Interviewer: A glutamate sits beside a proline on a loop of our target, Stage V sporulation protein AE from Clostridiales Family XVII. Incertae Sedis, placing a negative charge next to a hydrophobic patch.

The target sequence is: MTRTTETKSVIIFTDGDQTAYRALKEAGDELGLYVLSQSRGNPTPLGGSELIEAVLNAPAEPVVVMADDRGKTGKGAGERAVETLLHDARINVLGVIAVAANTRPVHGVRVDASVTQDAEVVETAVDKQGHPTSDDRLKGDTVDVLDEYSGPIIGLGDPGKMEGHDAIGHGVPVTKEALKEVLQHALHQMS

The starting design, an 84-residue minibinder, is: SEEDEAEALEDLMKELSPEEQRQLMKAIRNVVEDGNDDDIARLIVVIFRLVHSAAKGMSREERQRLLRILVAVAFQIIRELRGQ

Co-folded model of the target and the binder:
């Protein structure tokens, strides 16, 4: 007998600082999304069973969960949090917003699309400022673990660093577009 | 058929509270009136929220099936109301 348990759908966002949280909260409020404030932090403060419990106790879904590594190379707290979410059968990861960061040279993650600083969807990756790059591999702090993930990955520039195009308190149109894009990809995948 | 989809939505609406029904119909009307990407995203979020509320205790597979049904029916109604 398989125990029927409560499950939750999540969107993973690979940046956790205060600017990222404020951008997500503003965009999420406009779209009706629940942003898990307990996941805010650089590095990510939640992991393991505590993270899963926080997600399952959220009052709504999809739950936006932040995961960040403070520029660390190798597997850090953010990558462990992502791994926890990807491996728990109670968690349905609808998609990931992979945030570009200035970091040491890394392999990066292949994105399905990115949102530029002009809130336009492109098929390449973007850099920290939200400018399209020449390939589809996004470079960031918490992205290497995503090589095992087969669902939607949407690239995004660093909230607060996109030359004023994603201004907090003014609609955060670039962050909002990334949330819309991942929701649409998730919906398409389920139909 | 369009009649079958309307009947399916009516049956599903009976599983929703009056407030949930109002939320769903408001999101549908917003898409019918303008249909911009924001309105579509809000409809998607409402659908996920309703699955969270209505499908408590269901398995992952049952939740996914309910989600697919709600999506298919909601967008069919949008097409019918827009005359498409």
């Amino acid at each position: 007998m398989t125990r029927t348990t409560e499950t939750k759908s999540v969107i993973i966002f690979t940046d956790g600082d205060q600017t990222a949280y404020r951008a997500l909260k503003e965009a999420g409020d406009e779209l009706g999304l629940y942003v898990l404030s307990q996941s805010r932090g650089n590095p990510t403060p939640l992991g393991g069973s505590e993270l899963i419990e926080a997600v399952l106790n959220a009052p709504a879904e999809p739950v936006v969960v932040m995961a960040d590594d403070r520029g660390k190379t190798g597997k850090g707290a953010g990558e462990r949090a992502v791994e926890t979410l990807l491996h728990d059968a109670r968690i349905n990861v609808l998609g990931v917003i992979a945030v570009a960061a200035n970091t040491r040279p890394v392999h990066g993650v292949r994105v399905d699309a990115s949102v530029t600083q002009d809130a336009e969807v492109v098929e390449t990756a973007v850099d920290k400022q939200g400018h399209p790059t020449s390939d589809d591999r996004l470079k960031g702090d918490t992205v290497d673990v995503l090589d095992e993930y087969s669902g939607p990955i949407i690239g995004l520039g660093d909230p607060g660093k996109m030359e004023g195009h994603d201004a907090i308190g003014h609609g955060v149109p670039v962050t909002k577009e990334a949330l819309k894009e991942v929701l649409q990809h998730a919906l398409h995948q389920m139909s | 058929s369009e009649e079958d989809e309307a009947e399916a939505l009516e049956d599903l609406m009976k599983e929703l509270s009056p407030e949930e029904q109002r939320q769903l119909m408001k999101a549908i009307r917003n898409v019918v009136e303008d249909g911009n990407d924001d309105d579509i995203a809000r409809l998607i979020v409402v659908i996920f929220r309703l699955v969270h509320s209505a499908a408590k205790g269901m398995s992952r597979e049952e939740r996914q099936r309910l989600l697919r049904i709600l999506v298919a029916v909601a967008f069919q109604i949008i097409r019918e109301l827009r005359g498409q």

How do they meet?

Designer: That glutamate is the target's E61. The binder's third helix runs from target K176 and K180, across L183 and L187, to the E61 loop, and its fourth helix lies alongside. Nothing here is measured: all structures and effects on binding are model predictions. Each trial makes one substitution in the parent sequence, meaning the best design so far, and is compared with it.

Interviewer: What does R60L, in the binder's fourth helix, do?

Designer: It is computed to be strongly favorable, and L60 enters the parent sequence. Arginine hydrogen-bonds to target N92 and the backbone of A89, whereas leucine gives those bonds up and rests against target T7. A compact nonpolar side chain may suit this spot better than a long charged one, though the contacts alone don't explain so large a gain.

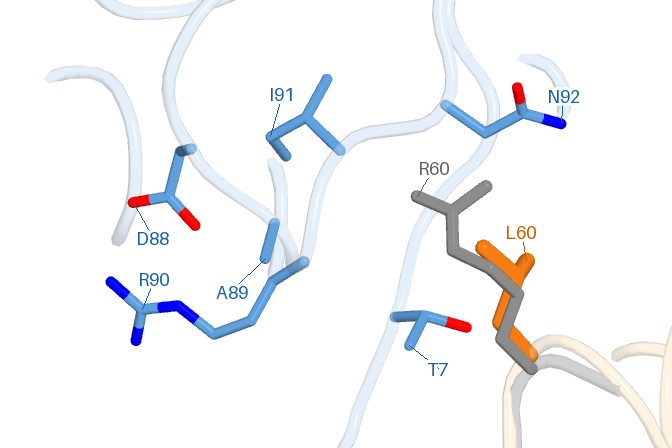
Binder R60L near target T7, A89 and N92, with the old side chain gray, the new one orange and target residues blue. Each close-up shows one of several predicted models, with close polar atoms joined by dashes; only those that persist from model to model count as bonds in the text.

Interviewer: And D38E, in the third helix?

Designer: The predicted effect is strongly negative, so D38 stays. Aspartate forms salt bridges with target K176 and K180. Glutamate keeps the bridge to K176, loses K180, and comes close to the like charge of target E30. Binder V71 also loses contact with target M190. The extra methylene apparently misplaces the charge.

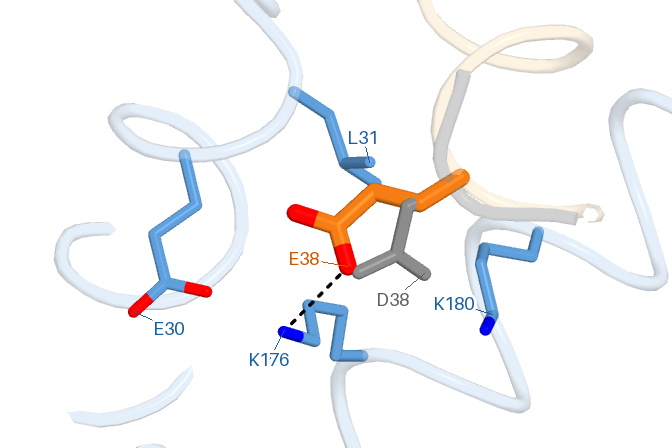
Binder D38E with target E30, K176 and K180.

Interviewer: What about D38N, which keeps the size and removes the charge?

Designer: That is computed to be very unfavorable. Asparagine hydrogen-bonds to target E30 and K180, but a neutral amide cannot form salt bridges. Binder V71 and F75 also part from target M190 and L187, respectively. Taken with the glutamate result, this suggests that both charge and short reach matter here.

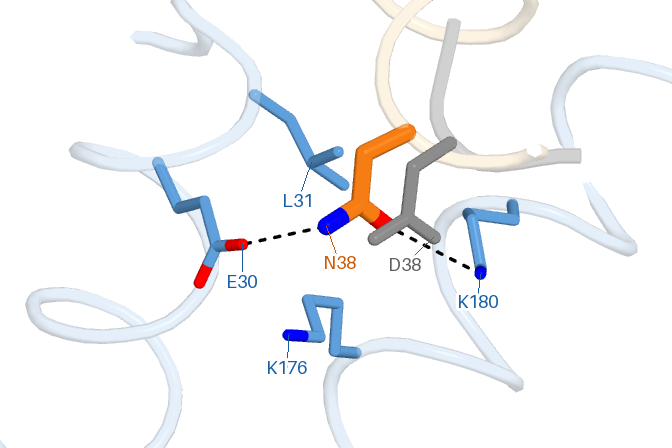
Binder D38N beside target E30, K176 and K180.

Interviewer: One turn along the helix, how does R42L fare?

Designer: It has a large negative predicted effect. Arginine lies against target L31 and donates a hydrogen bond to the backbone of E30. Leucine preserves the L31 contact, but its side chain has no donor, so nonpolar contact alone seems insufficient.

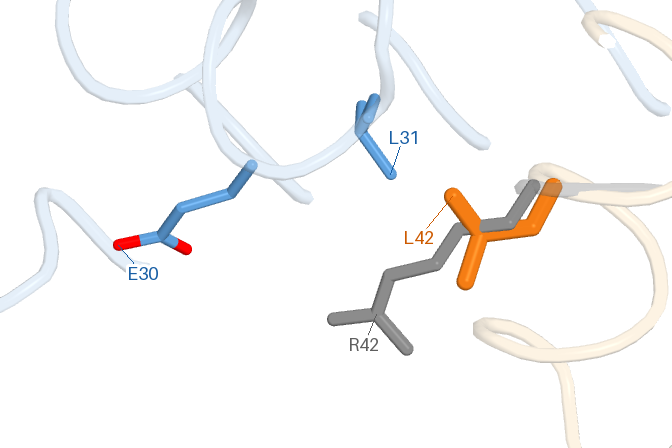
Binder R42L with target E30 and L31.

Interviewer: Back in the fourth helix, what comes of R63S?

Designer: The substitution is computed to be unfavorable. In the parent sequence, R63 hydrogen-bonds to target T7 and forms a salt bridge with E61. Serine makes no lasting contact with the target, probably because it is too short to span the gap. Elsewhere, binder I44 gains target Q184, while binder V71 loses M190.

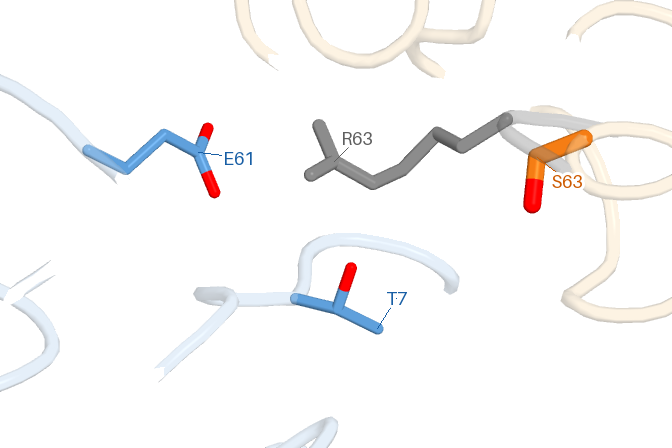
Binder R63S with target T7 and E61.

Interviewer: What happens with L60Y?

Designer: The predicted effect is negative, and leucine remains. Tyrosine sits against target T7 just as leucine does, so the contacts offer little explanation. Its bulkier, more rigid side chain may be harder to accommodate.

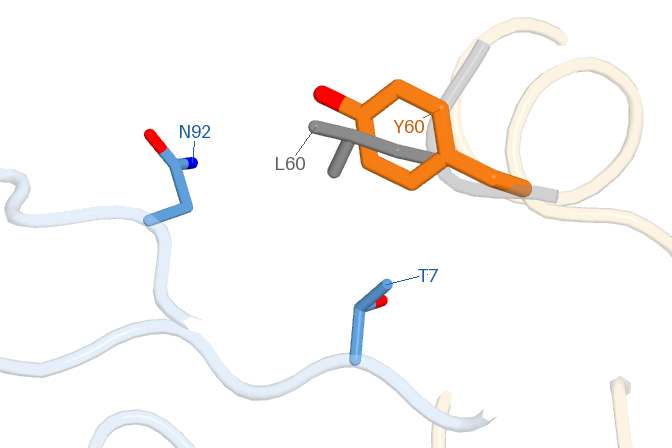
Binder L60Y near target T7 and N92.

Interviewer: And R42N, with a small polar side chain?

Designer: It is computed to be highly unfavorable. Asparagine only grazes target L31 and lacks arginine's bond to the E30 backbone. An amide can donate hydrogen bonds, but this one presumably cannot reach. A new bond between binder Q64 and target N92 does not make up the difference.

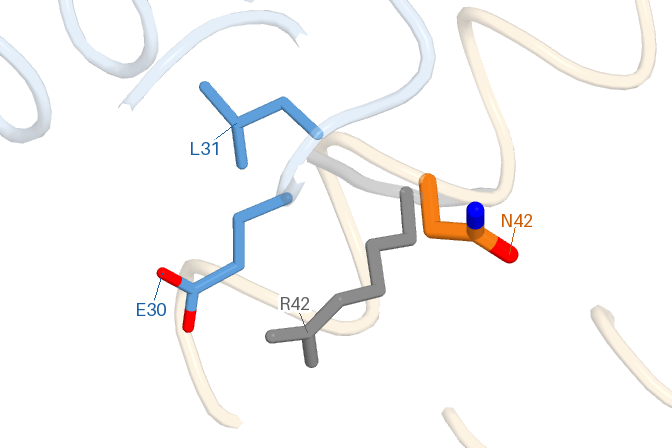
Binder R42N beside target E30 and L31.

Interviewer: What does F48I do in the third helix?

Designer: Its predicted effect is negative. Phenylalanine nestles among target E61, P62, L94 and M190. Isoleucine keeps E61 and P62 but loses L94 and M190, and binder H52 loses target K8. I infer that the smaller, branched side chain cannot cover the patch as the ring does.

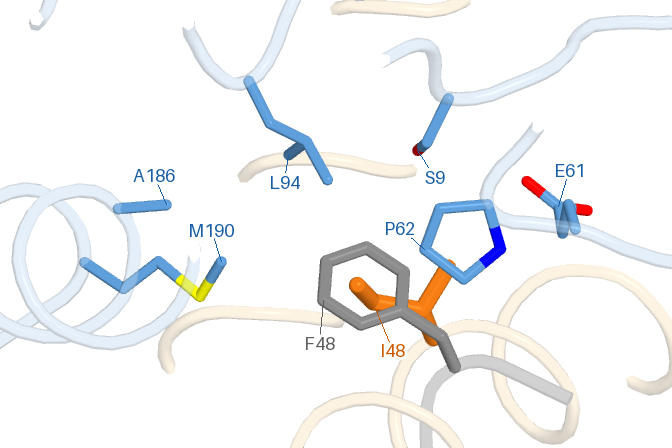
Binder F48I among target E61, P62, L94 and M190.

Interviewer: V45I adds a single carbon on that helix. What is the outcome?

Designer: It is computed to be unfavorable. Valine fits against target G32, L33 and L183, while isoleucine trades G32 for L31. Binder D38 also ends up near the like charge of target E30, and binder F75 loses target L187, although binder R42 gains a salt bridge to E30. The added bulk may disturb how the helix sits.

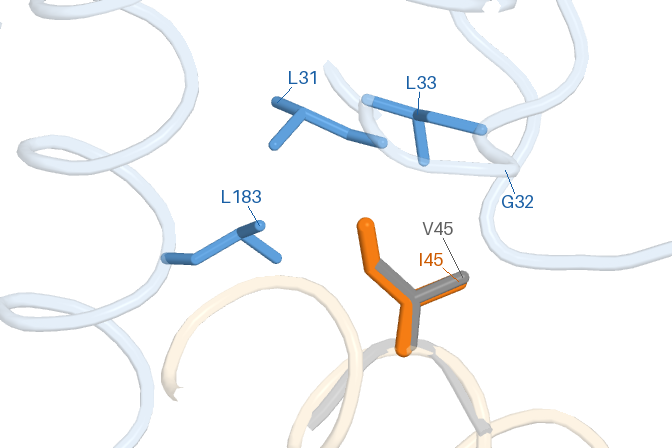
Binder V45I with target L31, G32, L33 and L183.

Interviewer: How about F48L?

Designer: Here the predicted effect is strongly negative. Leucine touches target P62 and M190 but lacks phenylalanine's contacts with E61 and L94. Both aliphatic replacements miss L94, which suggests that shape and reach matter as well as hydrophobicity. The contacts don't settle why leucine costs more than isoleucine.

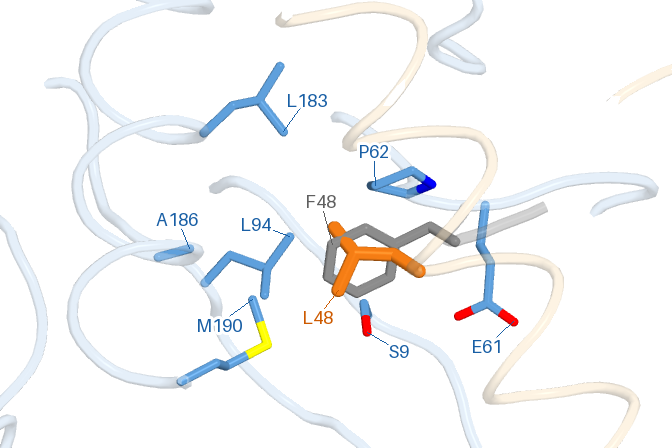
Binder F48L among target E61, P62, L94 and M190.

Interviewer: And leucine in the fourth helix, with R63L?

Designer: That trial is computed to be markedly unfavorable. Leucine merely brushes target T7, with neither the hydrogen bond to it nor the salt bridge to E61. Binder H52, V71 and F75 lose packing too, despite new contacts from binder R68 to the target's end. A hydrocarbon side chain is probably a poor partner for this polar spot.

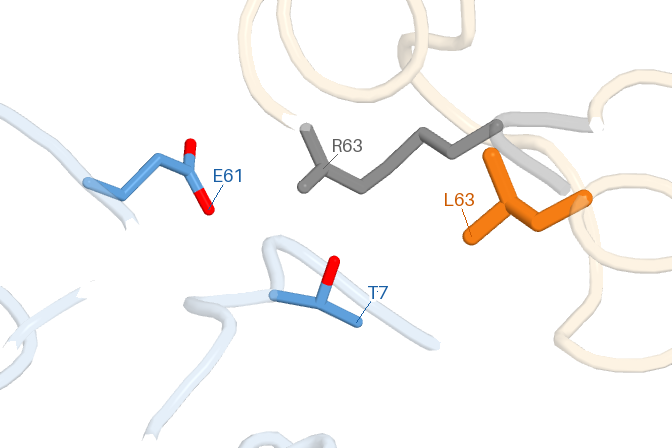
Binder R63L beside target T7 and E61.

Interviewer: What does R63K give?

Designer: The predicted effect is positive, so K63 joins L60 in the parent sequence. Lysine retains the salt bridge to target E61 and the hydrogen bond to T7, and adds a bond to the T7 backbone. Binder H52 also gains contact with target P59, though binder R42 comes near the like charge of target K176. Lysine seems to keep the charge that serine and leucine lack, with a smaller tip that fits better than arginine's.

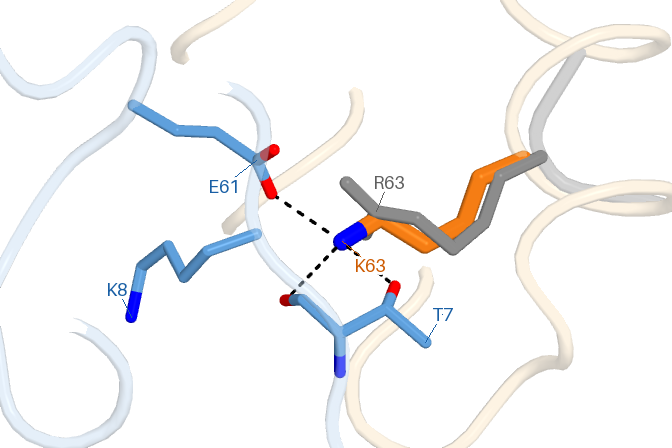
Binder R63K with target T7, K8 and E61.

Interviewer: On that parent sequence, how does F48Y compare?

Designer: It is computed to be about neutral, so F48 is kept. Phenylalanine now contacts target P62, L94, A186 and M190, and tyrosine holds all of these except A186. That fits the idea that an aromatic ring reaching L94 is what counts, with the hydroxyl adding no evident benefit.

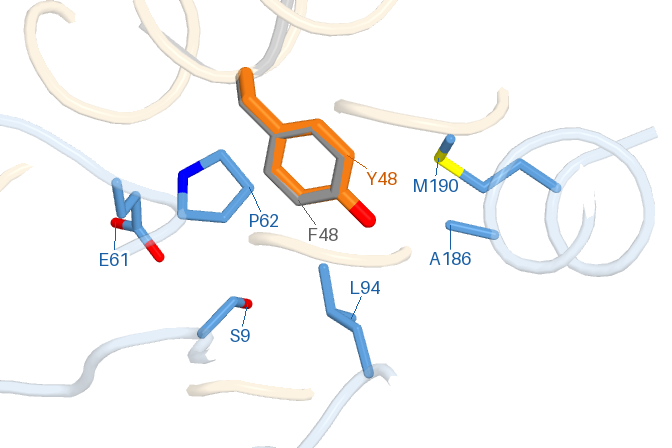
Binder F48Y among target P62, L94, A186 and M190.

Interviewer: And next door, R49Q?

Designer: The prediction is essentially unchanged, and R49 stays. Arginine hydrogen-bonds to the backbone of target G32 and leans on A60, whereas glutamine only skims G32 and E61. Those arginine contacts apparently contribute little overall. Compare binder R42: similar-looking backbone bonds need not have similar value.

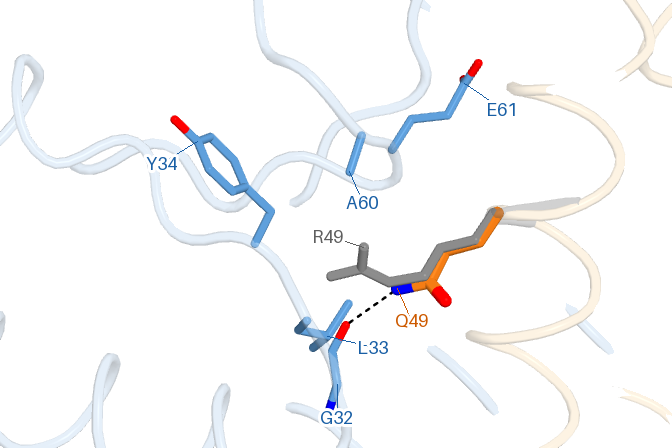
Binder R49Q near target G32, A60 and E61.

Interviewer: What about M25E, in the binder's second helix?

Designer: Its predicted effect is neutral, and it is not carried forward. Neither methionine nor glutamate has a stable contact with the target, which probably explains why adding a charge here matters so little.

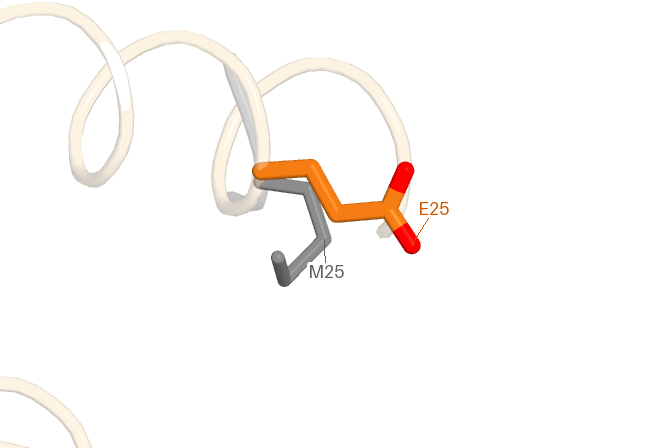
Binder M25E, with no target residue close enough to be drawn.

Interviewer: R42D reverses a charge. What follows?

Designer: It is computed to be strongly unfavorable. Aspartate forms a salt bridge with target K180, but arginine's contacts with E30 and L31 disappear and the binder shifts on the target. Binder D38 loses its bridge to target K176 and approaches the like charge of E177. Leucine, asparagine and aspartate all forfeit the E30 backbone bond, pointing to a need for a long hydrogen-bond donor.

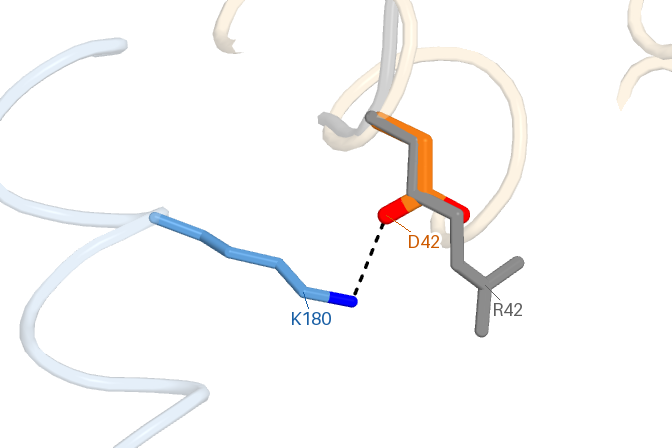
Binder R42D with target K180, the old binder laid onto the new pose.

Interviewer: How does F48I fare now that the binder carries K63?

Designer: The predicted effect is again negative. Isoleucine contacts target E61, P62 and this time M190, but misses the ring's contacts with L94 and A186. Binder H52 also loses its hold on target P59 and A60. The preference for a ring thus appears in both backgrounds.

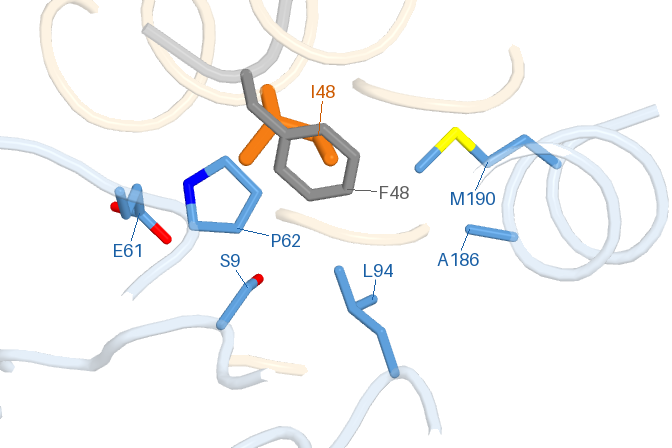
Binder F48I with target E61, P62, L94, A186 and M190.

Interviewer: And F75L, farther along the fourth helix?

Designer: It is computed to be unfavorable. Phenylalanine rests on target L187, while leucine touches L187, H188 and S191, and binder H52 loses its packing against target P59. Touching more residues is no guarantee of a better design. The ring may cover L187 better, but the contacts leave the cause uncertain.

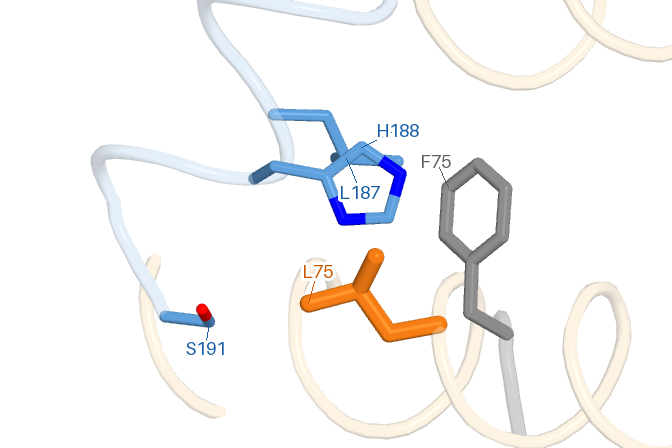
Binder F75L with target L187, H188 and S191, the old binder laid onto the new pose.

Interviewer: Which design comes out best overall?

Designer: The one carrying R60L and R63K. It is computed to be far more favorable than the start, and its interface is predicted with confidence.

Its sequence is: SEEDEAEALEDLMKELSPEEQRQLMKAIRNVVEDGNDDDIARLIVVIFRLVHSAAKGMSLEEKQRLLRILVAVAFQIIRELRGQ

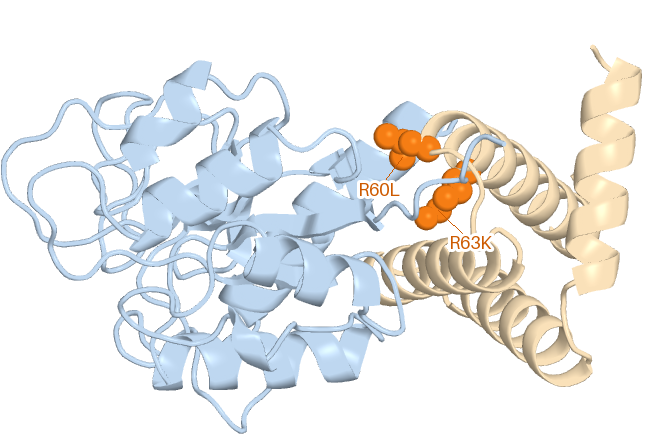
The whole final complex, with the target pale blue, the binder pale orange, and the R60L and R63K side chains as orange spheres.

Interviewer: So what does this target want from a binder?

Designer: The predictions favor a hydrophobic center flanked by precisely placed charges. On the binder's third helix, that means aspartate at 38 between target K176 and K180, arginine at 42 reaching the target's E30 backbone, a small valine at 45, and an aromatic ring at 48 over target P62, L94 and M190. On the fourth helix, they favor leucine at 60 against target T7, a positive charge at 63, preferably lysine, linking target T7 and E61, and phenylalanine at 75 on target L187. Binder positions 25 and 49 tolerate the substitutions tried.

The predictions argue against lengthening or neutralizing the binder's acid at 38, shortening 42, enlarging 45, putting arginine or tyrosine at 60, removing the charge at 63, or exchanging the rings at 48 and 75 for aliphatic side chains.